The target is a nuclease from a Gammaproteobacteria bacterium, possibly a single domain of it.

Target sequence: MLAKSIYKIEAVKNIYSGDDLILLLDLGHDGLYRLTRCRLVGVDAPSTFNNDNEEAINLKNFVSKALNSSSDAYVEVSSYLNNSWLVTLYTKDKETQAYISLNQVLINNGYVFNKRPR

Starting minibinder sequence: SEEEEKIERFFRRLVRRSIKDYGNGESYEEIKKKVTKRIDEFLKKNGLEDSEEAKKYKKNMKALLSVISSN

A model of the two together, with the target as the first chain:
Amino acid sequence: MLAKSIYKIEAVKNIYSGDDLILLLDLGHDGLYRLTRCRLVGVDAPSTFNNDNEEAINLKNFVSKALNSSSDAYVEVSSYLNNSWLVTLYTKDKETQAYISLNQVLINNGYVFNKRPR
Amino acid sequence: SEEEEKIERFFRRLVRRSIKDYGNGESYEEIKKKVTKRIDEFLKKNGLEDSEEAKKYKKNMKALLSVISSN
């Protein structure tokens, strides 16, 4: 049985929305990094397309700040698609040393497919 | 149910506000204080202190605060 693919986040390159971002990932082969577009599995974030959606911008900023404030963040890859990888983001709580699934936090707080009110 | 919809709307608004406040630079302590007060007031006003639905949302909000506290 193969272990799931887990990669350290070396840098956050771009964030387009709360669930769509470009990460520099450490592939674990000394100096081998991949600039990778990532989508958060299970998460449905509102679009930032026109910069008019305050909630979308606020969520984008939240995700950016959460990843940049943690020195020990990882992705776990569920699918390696041609245009993006489907991932779960983990950040580490510095006080408890526990890893927190950012995906699950967002899912539990309503950023999921088929639950958006009109 | 109407009760479940009321609970959902309250917590959805609270989540959105907390995410906004965090992105705007408010501290964990400021956000935690506001969130705790608003939840307590909402639960007391509506008699929902023992509601399992409200407890579920309260747990989810605590996890959101944990992300914020990891600054």

Every complex structure here is predicted, and every effect on binding is judged from those models rather than measured.

Q: I'm deciding whether to order the L64K variant of this binder. Does it bind the target better or worse than the starting design?

A: Far worse; predicted binding drops sharply. L64, on the binder's third helix, packs against target F62 and V105. With lysine there, the binder adopts a different pose, in which K64 lies against target E10, L24 and Y33 and forms a salt bridge with E10. The original nonpolar patch probably cannot accommodate a buried charge. The starting design remains the running best.

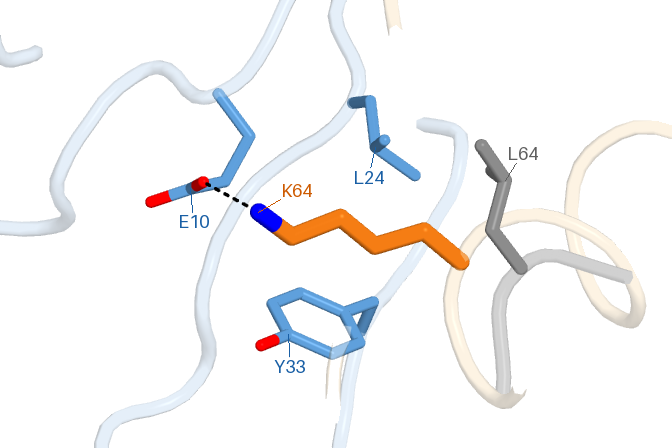
L64K near target E10, L24 and Y33, with the old binder laid onto the new pose, the old side chain gray, the new one orange and target residues blue. Only one of the repeated predictions is pictured each time, with dashes for its possible hydrogen bonds; the description keeps to bonds found in a majority of the models.

Q: What does A63Q do to affinity for the target?

A: It raises predicted affinity. A63, also on helix 3, only grazes target V105. Glutamine is longer and polar, and reaches target N108 to make a hydrogen bond, which plausibly explains the gain. A63Q joins the running best.

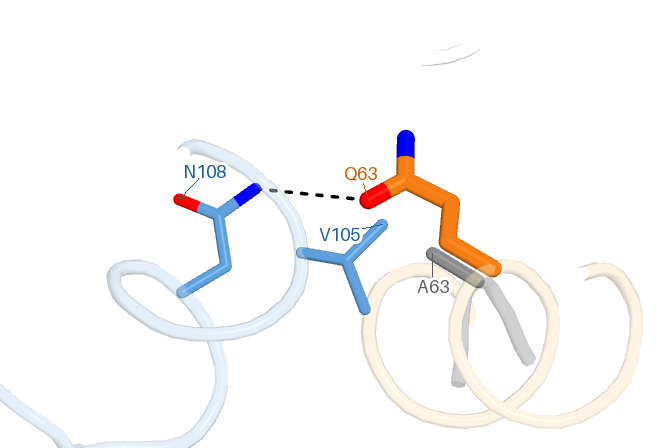
A63Q beside target V105 and N108.

Q: Could R9K weaken the interaction with the target?

A: Unlikely; the prediction stays similar. Neither arginine nor lysine at this helix 1 position holds a steady contact with the target, and the charge is conserved. Elsewhere, binder R16 gains packing on target P117 while binder K20 loses packing on target E54. The substitution is not kept.

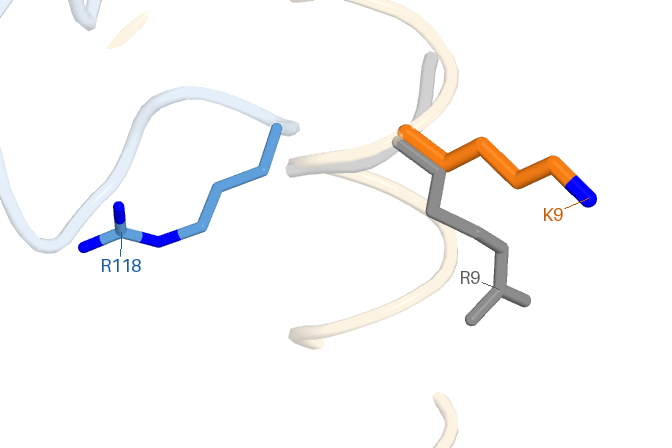
R9K with target R118.

Q: Would I19F hurt how this binder sticks to the target?

A: No, the models show no real effect. I19 on helix 1 packs against target N58, L59, F62 and Y111, and phenylalanine meets the same residues. This largely hydrophobic site seems to have room for a ring, although binder L64 loses its packing on target F62. I19 stays.

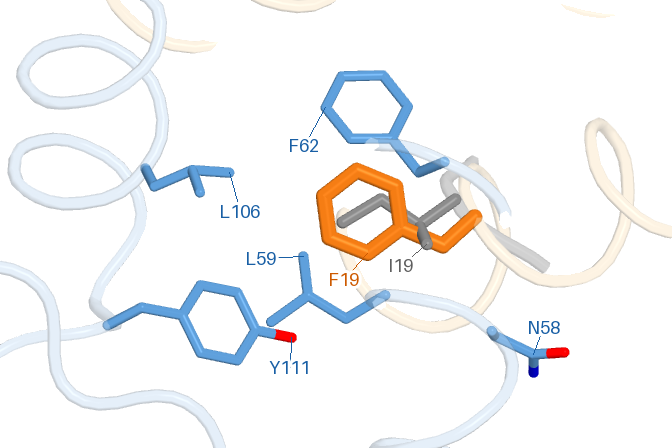
I19F among target N58, L59, F62, L106 and Y111.

Q: Does the S69D variant bind better or worse than the running best?

A: Neither; predicted binding is about the same. Binder S69, in the loop after helix 3, has no steady target contact. Aspartate puts a negative charge near target D93 and E95, which might be expected to repel it, but an exposed loop may let water screen the charges. The running best is unchanged.

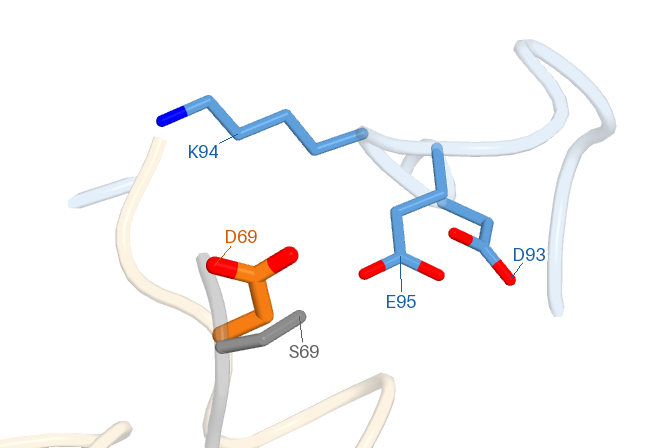
S69D near target D93, K94 and E95.

Q: Tell me what N60V does to affinity.

A: It lowers predicted affinity greatly. N60 on helix 3 packs on target N108 and hydrogen-bonds to that residue's backbone, while its own backbone bonds to target N109. Valine retains only the packing. Binder Y22 gains contact with target A66, and binder K20 loses packing on target E54. The missing hydrogen bonds are the likely cost: valine has no polar group, and its branching may disturb the local fit. N60 is retained.

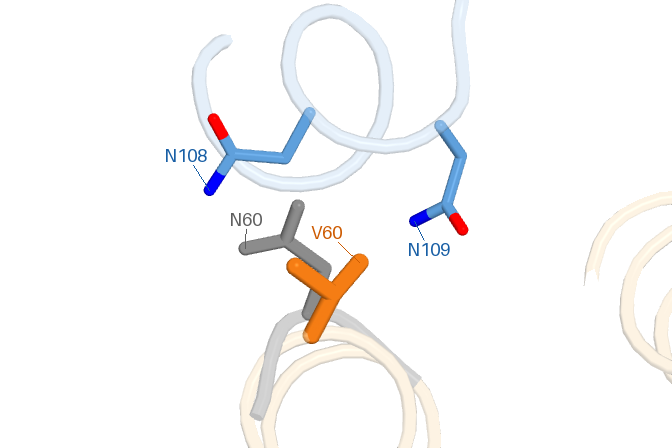
N60V against target N108 and N109.

Q: Could I19L/Y28E/N60Q weaken the interaction?

A: Unlikely; it is expected to stay similar. Binder L19 still packs on target L59, F62 and Y111, though no longer on N58. Position 28 on helix 2 has no steady target contact before or after. Binder Q60 loses the bond to the backbone of target N108, but keeps the packing there and its own backbone bond to target N109.

Elsewhere, binder R12 gains packing on target N109, binder R16 loses its salt bridge with target E55, and binder K20 loses packing on target N58. Effects could cancel, but the contrast with valine suggests that position 60 tolerates another amide if the N109 bond survives. None of these substitutions is carried forward.

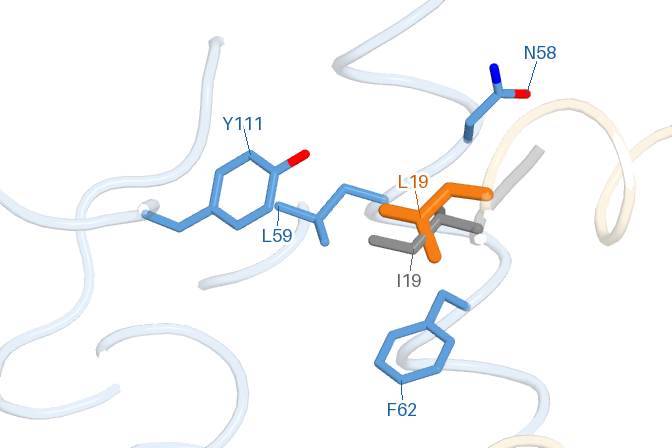
I19L among target N58, L59, F62 and Y111.

Q: Would E8R hurt the binder's hold on the target?

A: No, it is predicted to make little difference. E8 on helix 1 forms a salt bridge with target R116, whereas arginine makes no steady contact. The pair probably contributes little, as is common for salt bridges exposed to water. E8 stays.

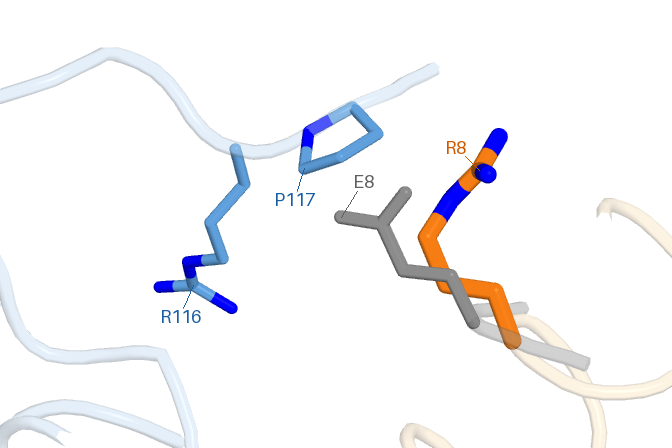
E8R near target R116 and P117.

Q: I'm considering the E4D variant. Is it better or worse than the running best?

A: Neither; the computed result is about the same. This position near the start of helix 1 has no steady target contact with either acidic side chain. Binder R12 picks up packing on target P117, with no apparent benefit. The substitution is left out.

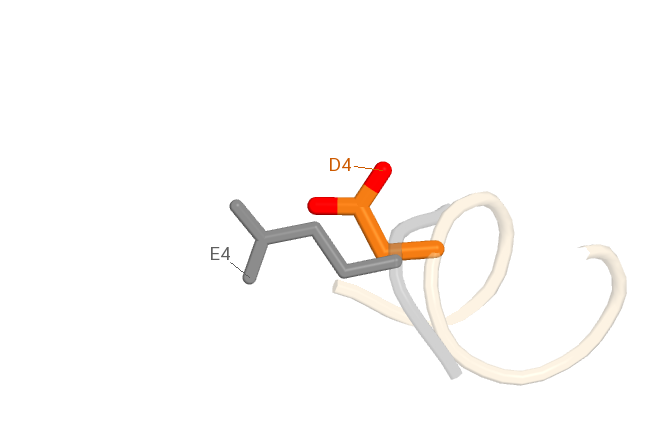
E4D, with no target residue close enough to be drawn.

Q: How does K20R affect affinity for the target?

A: It leaves predicted affinity essentially unchanged. K20 on helix 1 packs on target E54 and N58 and forms a salt bridge with E54. Arginine keeps only the N58 packing, so this salt bridge also appears dispensable. The running best keeps lysine.

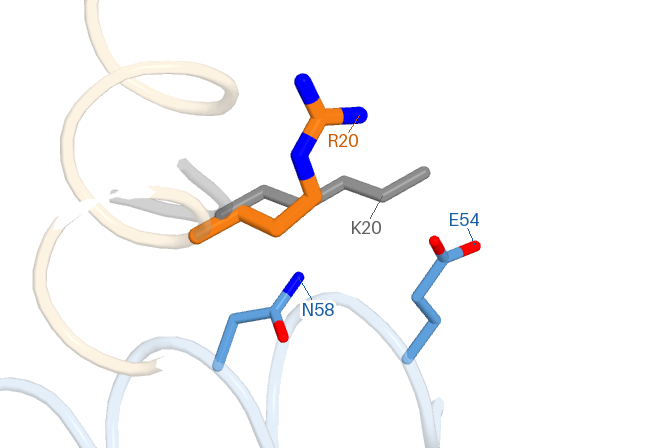
K20R beside target E54 and N58.

Q: Could V15I weaken the interaction with the target?

A: Yes, it is predicted to weaken it. Both valine and isoleucine at this helix 1 position pack on target N109. However, binder N60 loses its backbone hydrogen bond to N109, and binder K20 loses packing on target E54. The extra methyl group may crowd N109 enough to break the bond that N60V also loses. V15 is retained.

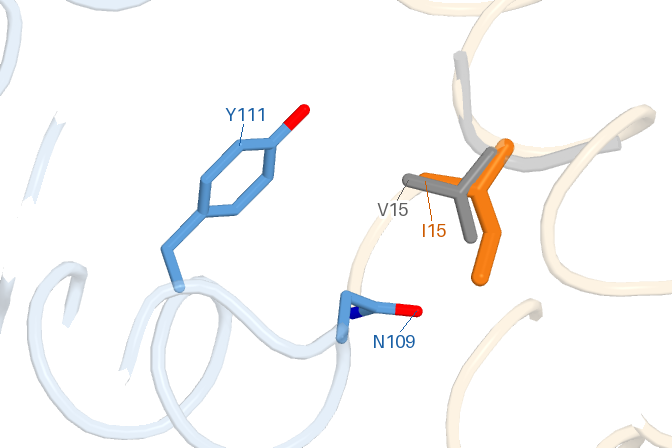
V15I against target N109 and Y111.

Q: Would Y22D/L64A/V67I hurt how this binder sticks?

A: Yes, it is predicted to hurt badly. In the running best, Y22 on helix 1 packs on target F62 and K65, and its backbone bonds to K65. On helix 3, L64 covers target F62 and V105, and V67 meets both along with L102. The variant cannot be placed on the target with confidence, so its contacts are unknown. Removing the tyrosine ring and shrinking the leucine plausibly strips too much packing from F62, but no single substitution can be blamed. All are dropped.

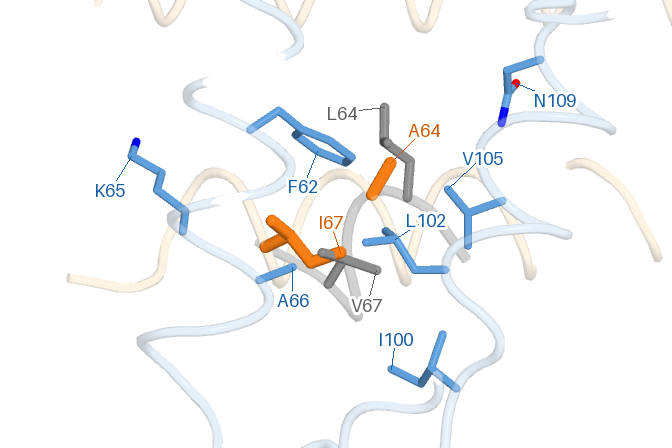
V67I and L64A with target F62, K65, A66, I100, L102, V105 and N109.

Q: If I order the S70D variant, should I expect better or worse binding than the running best?

A: Better; modelled binding improves. Binder S70, in the C-terminal loop, bonds through its backbone to target K94. Aspartate only brushes target S69, S70, S71, K92 and K94. The firmer gains lie elsewhere: binder Y22 packs on target A66, the backbone of binder E26 bonds to target K65, and binder K32 forms a salt bridge with target E95. Binder K20 loses packing on target E54.

A negative charge may suit the nearby lysines, though the aspartate's own contacts do not explain the improvement. The running best now carries A63Q/S70D.

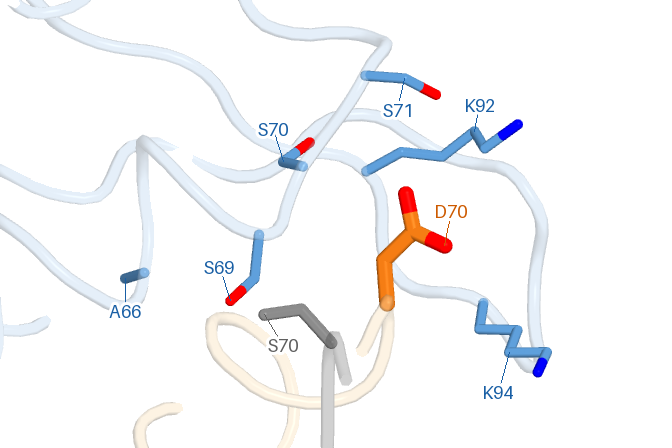
S70D near target A66, S69, S70, S71, K92 and K94.

Q: Tell me what K20F/E26D/K32E does to affinity for the target.

A: It lowers predicted affinity by a large margin. Binder F20 still packs on target N58 but cannot form a salt bridge with E54. In the loop after helix 1, the backbone bond from position 26 to target K65 fades to a glancing touch. On helix 2, the charge reversal at 32 removes the salt bridge with target E95. Binder S69 also loses a hydrogen bond to the backbone of target K94.

K20R gives up the E54 bridge without a predicted penalty, so that loss alone is an unlikely explanation. The polar losses may add up, but their shares cannot be separated. The variant is set aside.

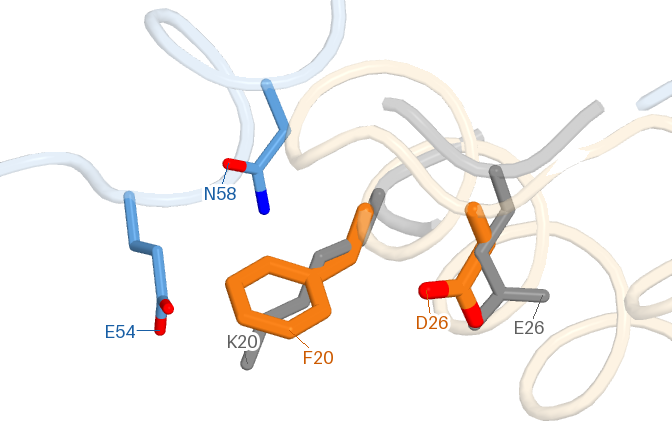
K20F and E26D with target E54 and N58.

Q: Could M61L/V67Y/I68L weaken the interaction?

A: Unlikely; it is predicted to strengthen it. All these positions are on helix 3. Residue 61 only grazes target N109 before and after, and residue 68 keeps packing on target F62. V67 packs on target F62, I100, L102 and V105. Tyrosine gives up I100, adds A66 and T91, and hydrogen-bonds to T91.

The pose shifts, bringing binder V15 onto target Y111, binder K20 onto target E54 and binder Q63 onto target V105. In exchange, K20 leaves target N58, and binder Y22 loses its packing on target F62 and its backbone bond to target K65. A ring with a polar tip seems well suited to this hydrophobic patch edged by threonine, but Y67 is not tested alone and cannot take sole credit. The whole set joins the running best.

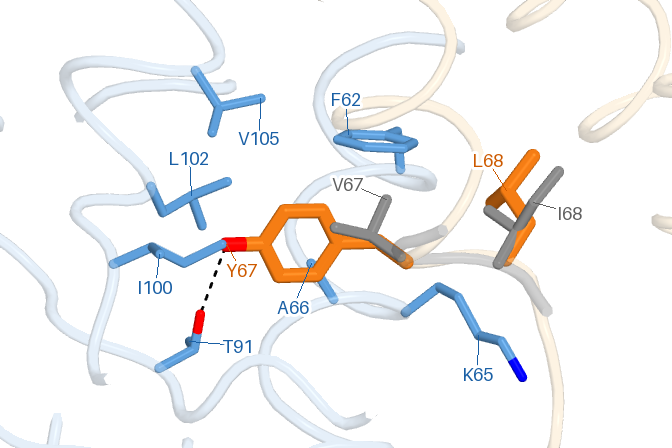
V67Y and I68L with target F62, K65, A66, T91, I100, L102 and V105, the old binder laid onto the new pose.

Q: Would R16W hurt binding to the target?

A: No, the prediction shows no real effect. R16 on helix 1 packs on target E55 and R118, forms a salt bridge with E55 and bonds to the backbone of R118. Tryptophan keeps only the E55 packing. Its broad ring may compensate, or these polar contacts may be worth little. R16 stays.

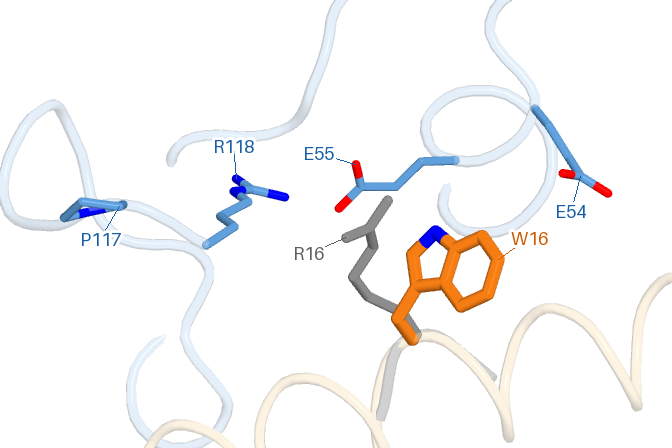
R16W near target E54, E55, P117 and R118.

Q: Does K20R, made on the current running best, bind better or worse?

A: Neither; predicted binding is about the same. Binder K20 now packs on target E54 and forms a salt bridge with it, while arginine keeps just the packing. As before, the bridge appears to matter little, and the substitution is not kept.

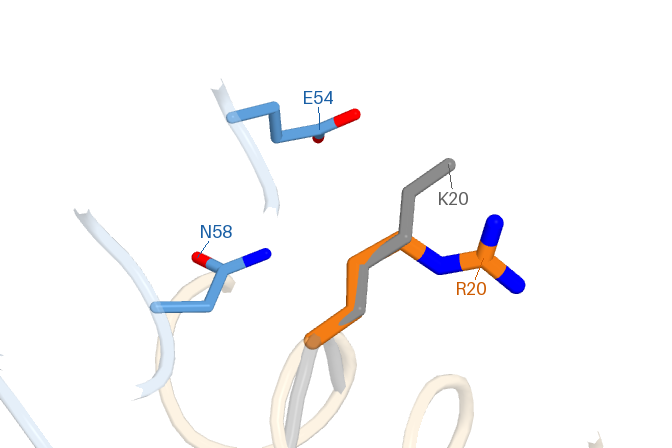
K20R with target E54 and N58.

The best design overall is M61L/A63Q/V67Y/I68L/S70D, which is predicted to bind far better than the starting design, with a confidently modelled interface.

Final sequence: SEEEEKIERFFRRLVRRSIKDYGNGESYEEIKKKVTKRIDEFLKKNGLEDSEEAKKYKKNLKQLLSYLSDN

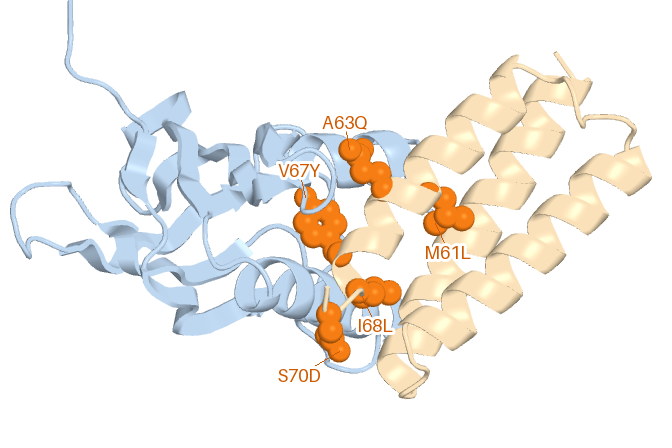
The whole final complex, with the target pale blue, the binder pale orange and the side chains that differ from the start as orange spheres.

The predictions favor a binder that covers the target's hydrophobic patch around L59, F62, L102, V105 and Y111 with nonpolar side chains at binder positions 15, 19, 64, 67 and 68. Position 64 does best as leucine and position 15 as valine, while 19 appears to accept other large hydrophobic residues. Tyrosine at 67, alongside leucines at 61 and 68, extends the packing and adds a hydrogen bond to target T91.

Around that core, the models favor an amide at binder position 60 facing target N108 and N109. They also favor glutamine at 63, which ends up packed on target I100 and V105, and aspartate at 70, which ends up in a salt bridge with target K65. Individual salt bridges from binder positions 8, 16 and 20 look expendable. The changes to avoid are a charge at 64, valine at 60, extra bulk at 15, stripping the packing at 22 and 64 together, and removing the polar contacts at 20, 26 and 32 all at once.